Scientist: The target is the periplasmic divalent cation tolerance protein from Lentisphaera: MLLVYTPCSSKEEAKFIASSLLKEGLIACANIIPNINSLYVWEGIVKDEEEFLLFAKCKEENKQGVEDRITELHSYECPCILQFSPTKTNTPFEAWLNNQ

The starting design is an 82-residue minibinder: DPPRRHRMSLEKLIRRLAEILEFLEEGDEEDNDFLFRLAEAYLEQLEEYIESGDGNPFARAFLRAARRRLRAARRRFREQRR

This is the structural model for those sequences.
Amino acid sequence: MLLVYTPCSSKEEAKFIASSLLKEGLIACANIIPNINSLYVWEGIVKDEEEFLLFAKCKEENKQGVEDRITELHSYECPCILQFSPTKTNTPFEAWLNNQ
Amino acid sequence: DPPRRHRMSLEKLIRRLAEILEFLEEGDEEDNDFLFRLAEAYLEQLEEYIESGDGNPFARAFLRAARRRLRAARRRFREQRR
């Protein structure tokens, strides 16, 4: 399985993306973490912006489809979309995820 | 401007708003309030495009149709909750 990480501009956008991916069978479940701080340097200044993190779980076979769909749905021109392999997943949860 | 924060193009905005409206018209979600809020936010962005002169005749027609579709979806959703 893969963990999918993508910050969104609003909670509503994060929910829309998650709901769309769920309906299309691309992800098994998602969490939305509100009110994250996104810090980065732009033109020599540290920026601090509020975002909403979509954190989803999918089958590895769906990795490219998930990236493509998030790119289409996301309001950003260049969204951050990261995918991670967990070191270990507890067996009952992994079995459930693989049947989604 | 940081690249990831650029405003959606007019074409992408129209496509996203159309998808949200289709989602609402299918009507299967327990909680659609976030979709109504997102649609309103994108309608406001579309209005800004048109008011700034960056719109076109298709965008104007789409805005009118989108408002009608959103109102109709809102009415149906309220009736289903009663």

How does it sit?

Colleague: Every structure and binding effect here is a computational prediction, with no experimental measurement behind it. The binder uses its N-terminal loop and two helices. In the loop, P2 rests against target Y40 and W42, and R5 forms salt bridges with target E49 and E51. From the helices, I20, F23, F34, L35 and L38 gather around target F16, with salt bridges nearby. This design is our first reference.

Scientist: I'm worried P3D with L10P might wreck binding. Should I be?

Colleague: No, the pair is predicted to enhance it and becomes the reference. Binder P3 only grazes target C78, and neither D3 nor either residue at position 10 holds a steady contact. Binder P2 even leaves target Y40, so the contacts don't explain the gain.

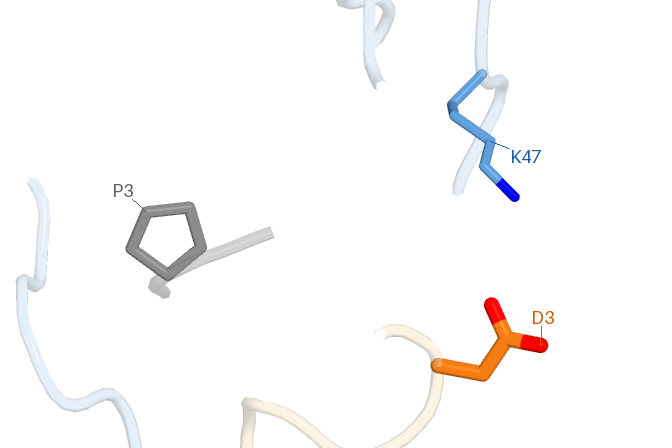
P3D near target K47, with the old binder laid onto the new pose, the old side chain gray, the new one orange and the target residue blue. Here and below, any dashes link polar atoms that lie close in one sampled model; a bond that most other predictions lack is treated as absent in the text.

Scientist: Would R16K with Y42R disrupt binding?

Colleague: Yes, predicted binding weakens, so the reference stays. In the first helix, R16 hydrogen-bonds to the backbone of target E72, whereas K16 bonds to that of L73 and lies against H74 and S75. In the second, R42 gains a salt bridge to target E13. These plausible contacts don't reveal which change hurts.

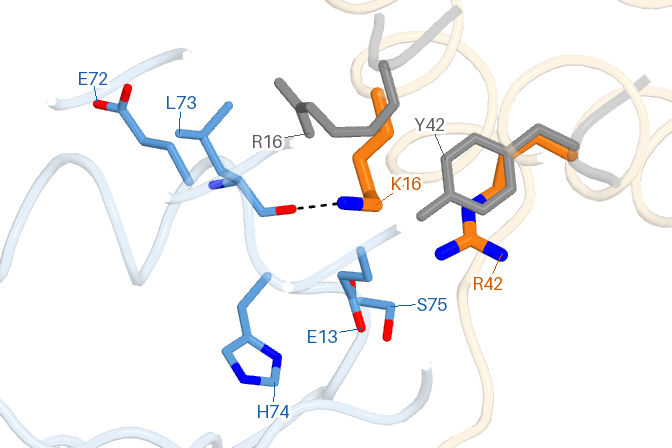
R16K and Y42R with target E13 and E72 through S75.

Scientist: Before I put M8L with L35M on the order sheet, does it hurt binding?

Colleague: Yes, binding is predicted to suffer badly. In the reference, loop residue M8 touches target S75, and L35 in the second helix meets target F16. The mutant can't be placed reliably on the target, so there are no new contacts to interpret. Neither change is kept.

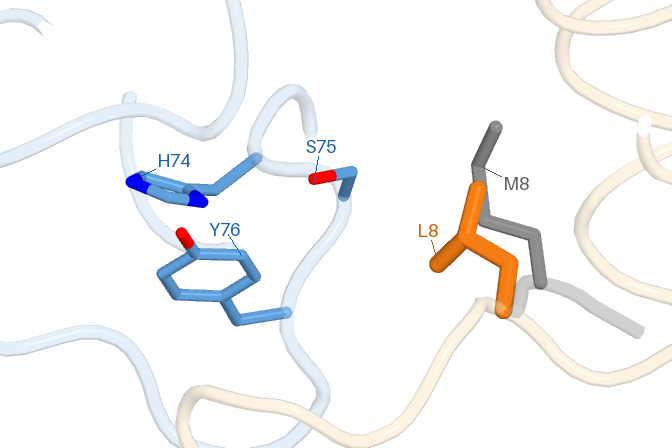
M8L with target H74, S75 and Y76.

Scientist: Does R16L give the target a stronger partner than the reference?

Colleague: Yes, a far stronger one in the predictions, and it becomes the reference. Binder R16 holds its positive charge close to target R69. Leucine gives up the hydrogen bond to target E72 but stays against L73. The likely benefit is removing repulsion while giving a hydrophobic neighbour a hydrophobic partner.

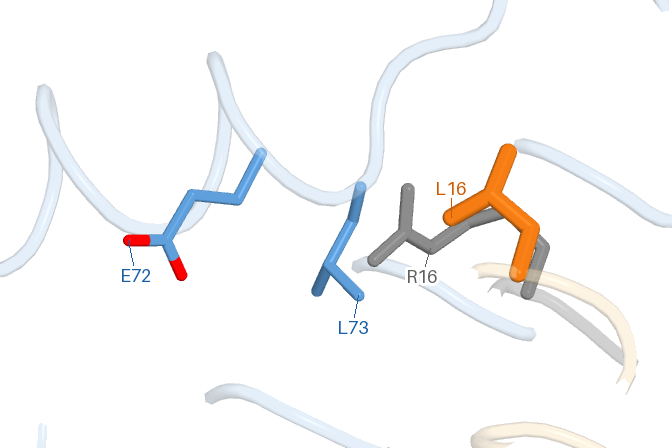
R16L with target E72 and L73.

Scientist: Tell me plainly whether D1S, F23D and A41Q together help or harm.

Colleague: They help computed binding, and all are carried forward. Binder F23 lies against target S19, S20 and K23, a polar patch where D23 instead forms a salt bridge with K23. Unlike D1, S1 engages, making backbone hydrogen bonds to target S38 and E51 and touching Y76. Q41 just brushes target S10. The pose also shifts, so no single change can take the credit.

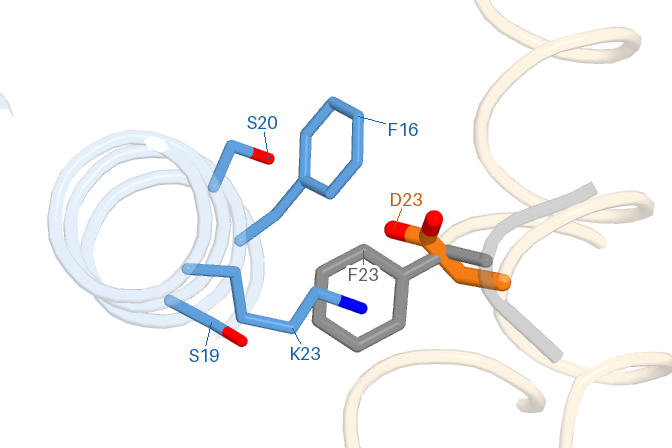
F23D with target F16, S19, S20 and K23.

Scientist: Is the mutant with L35M and L38K an upgrade or a downgrade?

Colleague: A large predicted downgrade, so both leucines stay. They sit against target F16, with L38 also touching target E12 and E13. Lysine might seem suited to those glutamates, but burying its charge beside the ring could be costly. With no dependable pose and position 35 also changed, that remains a guess.

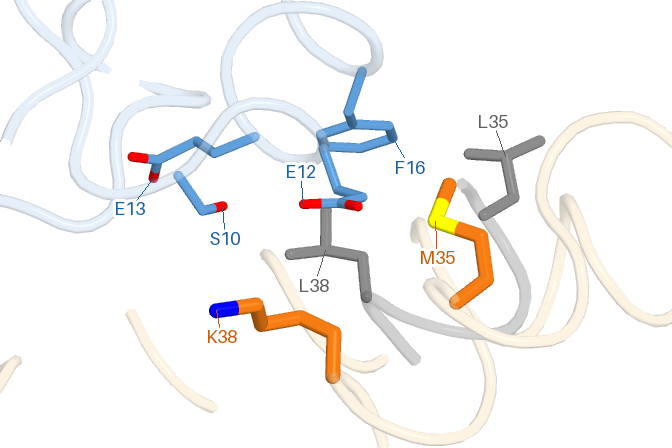
L38K and L35M with target S10, E12, E13 and F16.

Scientist: Should I worry that R82Q might wreck binding?

Colleague: No, it seems to leave predicted binding alone, and the reference is unchanged. This is the binder's C-terminal residue, and neither side chain makes lasting contact with the target.

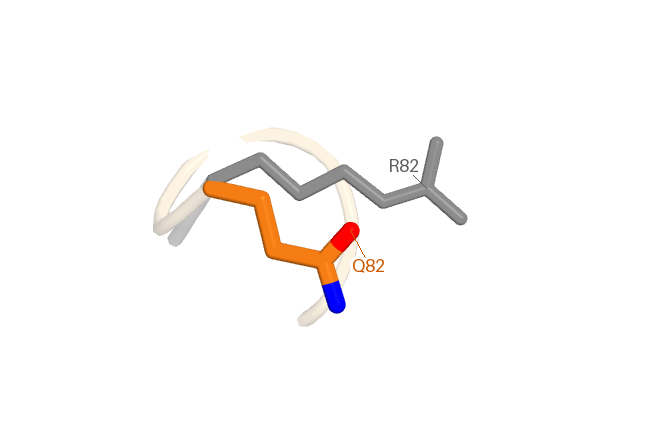
R82Q, with no target residue close enough to draw.

Scientist: Would M8L on its own disrupt binding?

Colleague: Yes, modelled binding is weaker, so M8 stays. Leucine still touches target S75, but binder D3 and R4 lose hydrogen bonds to the backbones of target E77 and S9, respectively. Perhaps flexible methionine lets the loop settle better than branched leucine does.

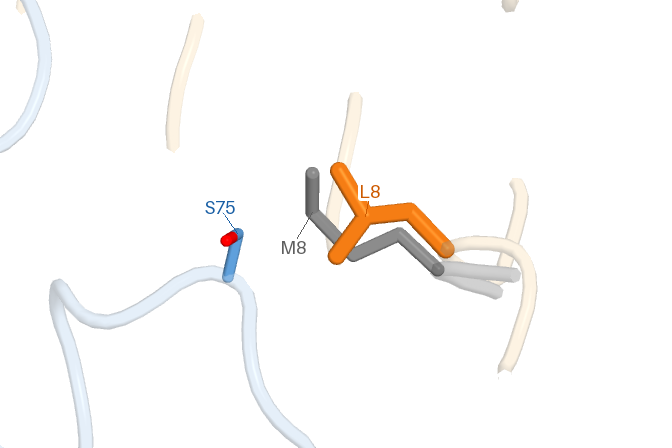
M8L with target S75.

Scientist: Before I order Y42R alone, does it hurt binding?

Colleague: Yes, binding is expected to suffer, so Y42 stays. Tyrosine only skims target E13 and S75, while arginine forms a salt bridge with E13. However, binder S1 loses target Y76, and binder R4 loses target S9 and E49. The new bridge may not repay that loosening of the loop.

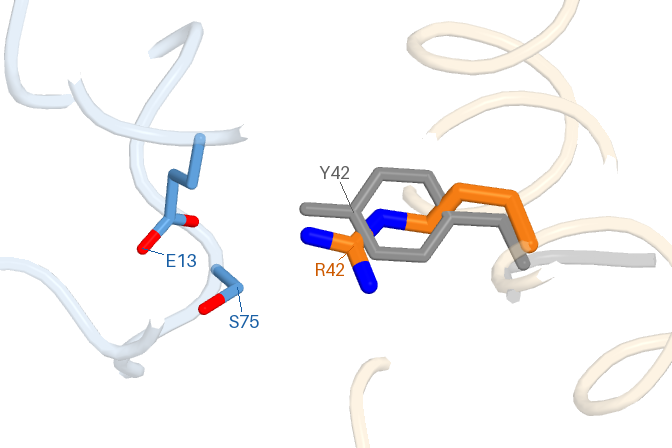
Y42R with target E13 and S75.

Scientist: Do L16K, E19D and E29W together make a stronger partner?

Colleague: No, a far weaker one by prediction, and none is kept. They remove the leucine against target L73, shorten the acid paired with target R69, and replace a loop glutamate that binds target S19 and K23. Restoring positive charge at position 16 could contribute, but the mutant has no trustworthy pose to show it.

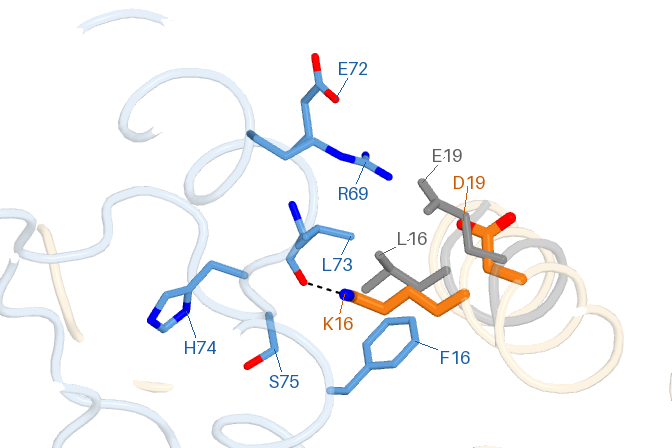
L16K and E19D with target F16, R69 and E72 through S75.

Scientist: Plainly, does R15L with Q41N help or harm?

Colleague: Neither, really: predicted binding is about the same, and the reference stands. Binder position 15 has no stable contact either way, and N41 loses only a glancing touch on target S10.

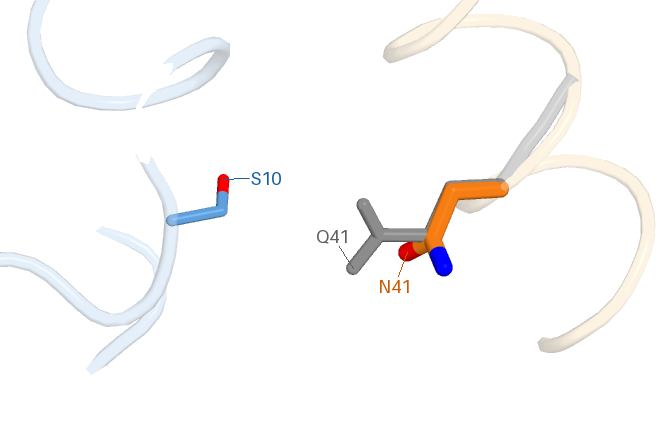
Q41N with target S10.

Scientist: Is combining M8F, E29W and F34E an upgrade or a downgrade?

Colleague: A steep downgrade in computed binding, so it is dropped. Binder F34 spans target E12, K15 and F16, whereas E34 keeps only K15, adding a salt bridge. W29 reaches target F16, and F8 spreads over target S9, S75 and Y76. The pose shifts, and binder S1 and P2 lose contacts. Losing the ring at 34 may matter, but its effect isn't isolated.

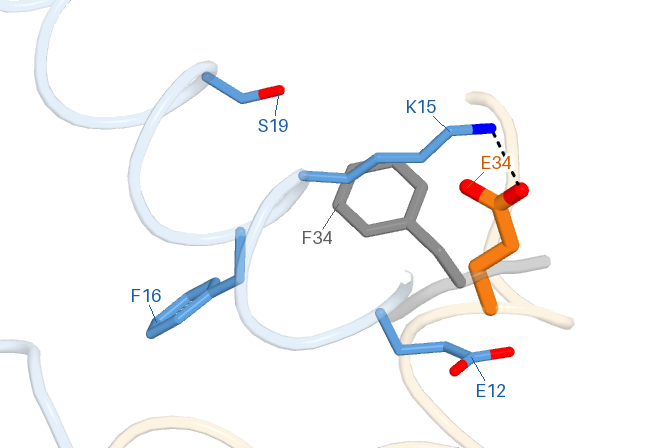
F34E with target E12, K15, F16 and S19.

Scientist: I'm worried about R4M, I20Y and F34I together. Should I be?

Colleague: Yes, binding is predicted to worsen, so the reference holds. Binder R4 hydrogen-bonds to the backbones of target S9 and E50 and pairs with E49. Methionine still touches target E49 and Y76 but can't make those polar bonds. Y20 and I34 both retain target F16, though I34 loses K15. The pose moves too, leaving the blame uncertain.

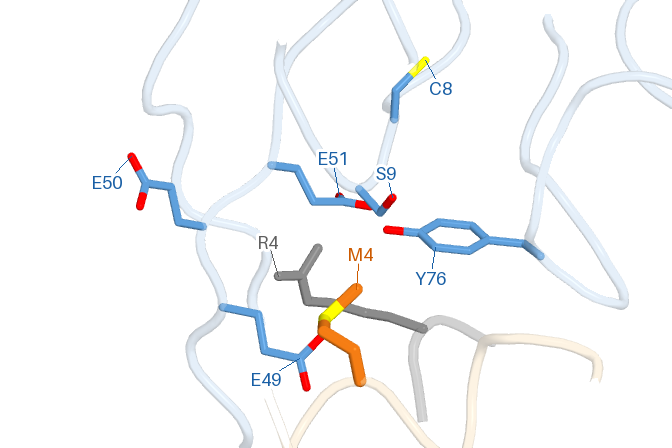
R4M with target S9, E49, E50, E51 and Y76.

Scientist: Would R5L, L16K and L35A together disrupt binding?

Colleague: Yes, severely in the predictions, and none goes forward. Binder position 5 loses its salt bridge to target E49 and its contact with W42. K16 trades hydrophobic contact with target L73 for hydrogen bonds to the E72 and L73 backbones. A35 still meets target F16, with a smaller side chain. Any of these could contribute.

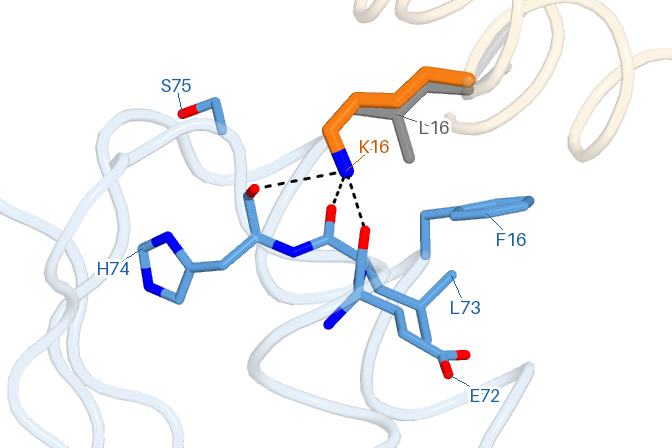
L16K with target F16 and E72 through S75.

Scientist: Before D23Y goes on the order sheet, does it hurt binding?

Colleague: Yes, predicted binding suffers, so D23 stays. Tyrosine lies against target S19 and K23 but forfeits the salt bridge to K23, and some N-terminal loop contacts go too. This suggests that the polar patch suits an acid better than an aromatic ring.

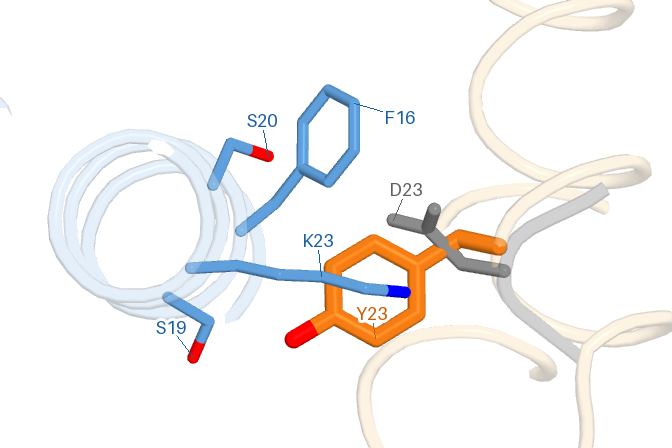
D23Y with target F16, S19, S20 and K23.

Scientist: Would R15V, E29D and F34H give the target a stronger partner?

Colleague: No, a weaker one as modelled, so they are set aside. Binder position 15 remains unengaged, and the shorter D29 loses target S19 and K23. H34 keeps target E12, K15 and F16, though its more polar ring may suit F16 less. The N-terminal loop also loses contacts, and the causes can't be separated.

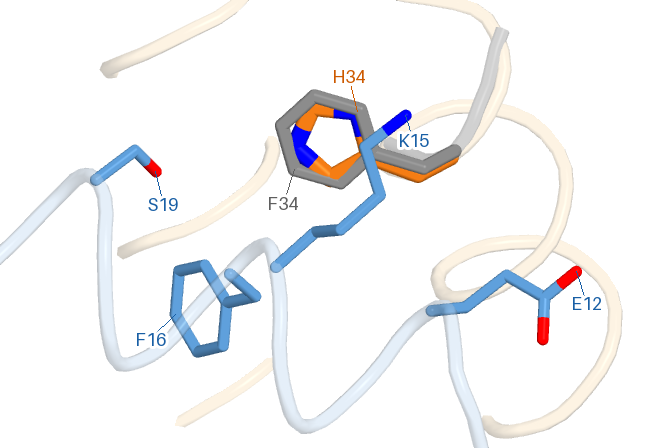
F34H with target E12, K15, F16 and S19.

Scientist: Tell me plainly whether E29I helps or harms.

Colleague: It helps predicted binding and becomes the reference. Isoleucine gives up a hydrogen bond to target S19 and a salt bridge to K23, and merely grazes S19. Meanwhile, binder D28 settles against target K23. With binder D23, E26 and D28 all available to that lysine, E29 may be surplus charge, though the contacts don't establish that.

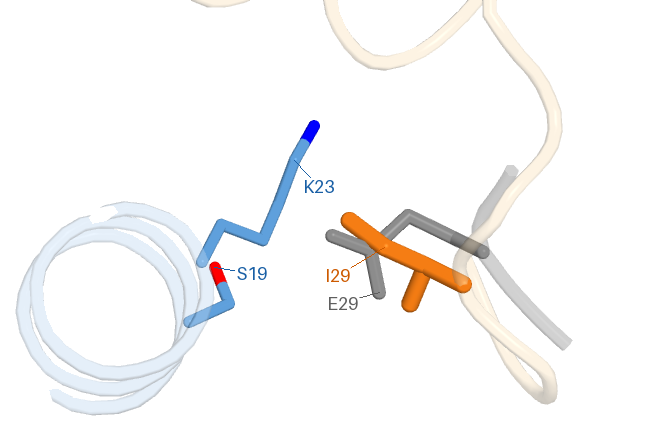
E29I with target S19 and K23.

Scientist: Is the L38Y mutant an upgrade or a downgrade?

Colleague: A predicted downgrade, so L38 stays. Tyrosine touches the same target residues, E12, E13 and F16, and binder I29 gains contact with target K23. The contacts don't explain the loss; the bulkier ring may simply fit less well.

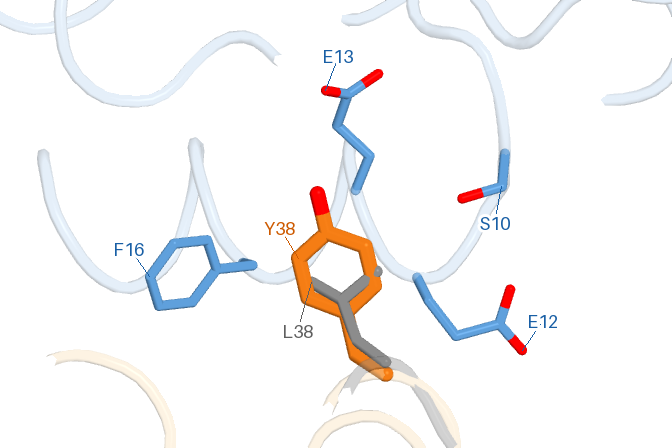
L38Y with target S10, E12, E13 and F16.

Scientist: Which design comes out best overall?

Colleague: The one carrying D1S, P3D, L10P, R16L, F23D, E29I and A41Q. It is predicted to bind far better than the start, with a confidently modelled interface: SPDRRHRMSPEKLIRLLAEILEDLEEGDIEDNDFLFRLAEQYLEQLEEYIESGDGNPFARAFLRAARRRLRAARRRFREQRR

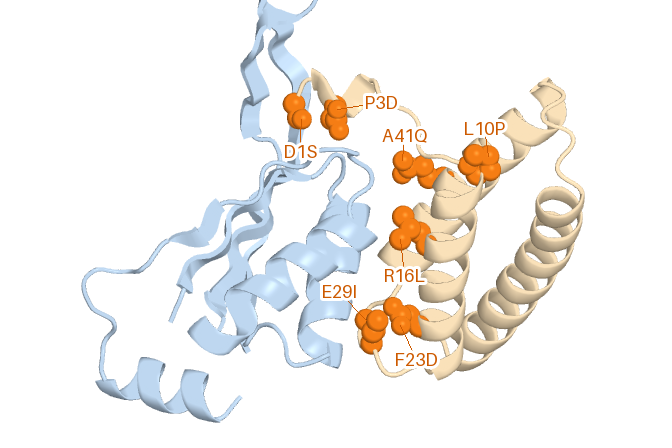
The whole final complex, with the target pale blue, the binder pale orange and side chains that differ from the start as orange spheres.

Scientist: So what does this target want from a binder?

Colleague: The predictions favor hydrophobic cover for target F16, supplied by binder I20, F34, L35 and L38. They also favor leucine at binder position 16 against target L73, the largest gain from a single change. Around that core, charges are complementary: binder E19 meets target R69, binder R37 meets target E12, and binder D23, E26 and D28 meet target K23. At nearby position 29, isoleucine does better than glutamate.

The favored N-terminal loop keeps S1 and D3 hydrogen-bonded to the target, P2 against target Y40 and W42, arginines at 4 and 5 paired with target E49, and methionine at 8 beside target S75.

The predictions argue against positive charge at binder position 16, tyrosine at 23 or 38, leucine at 8 and arginine at 42. Replacing F34 or L35 also looks risky, though that evidence comes only from combined changes. A new salt bridge alone doesn't ensure better predicted binding, so judge it alongside what the rest of the interface loses.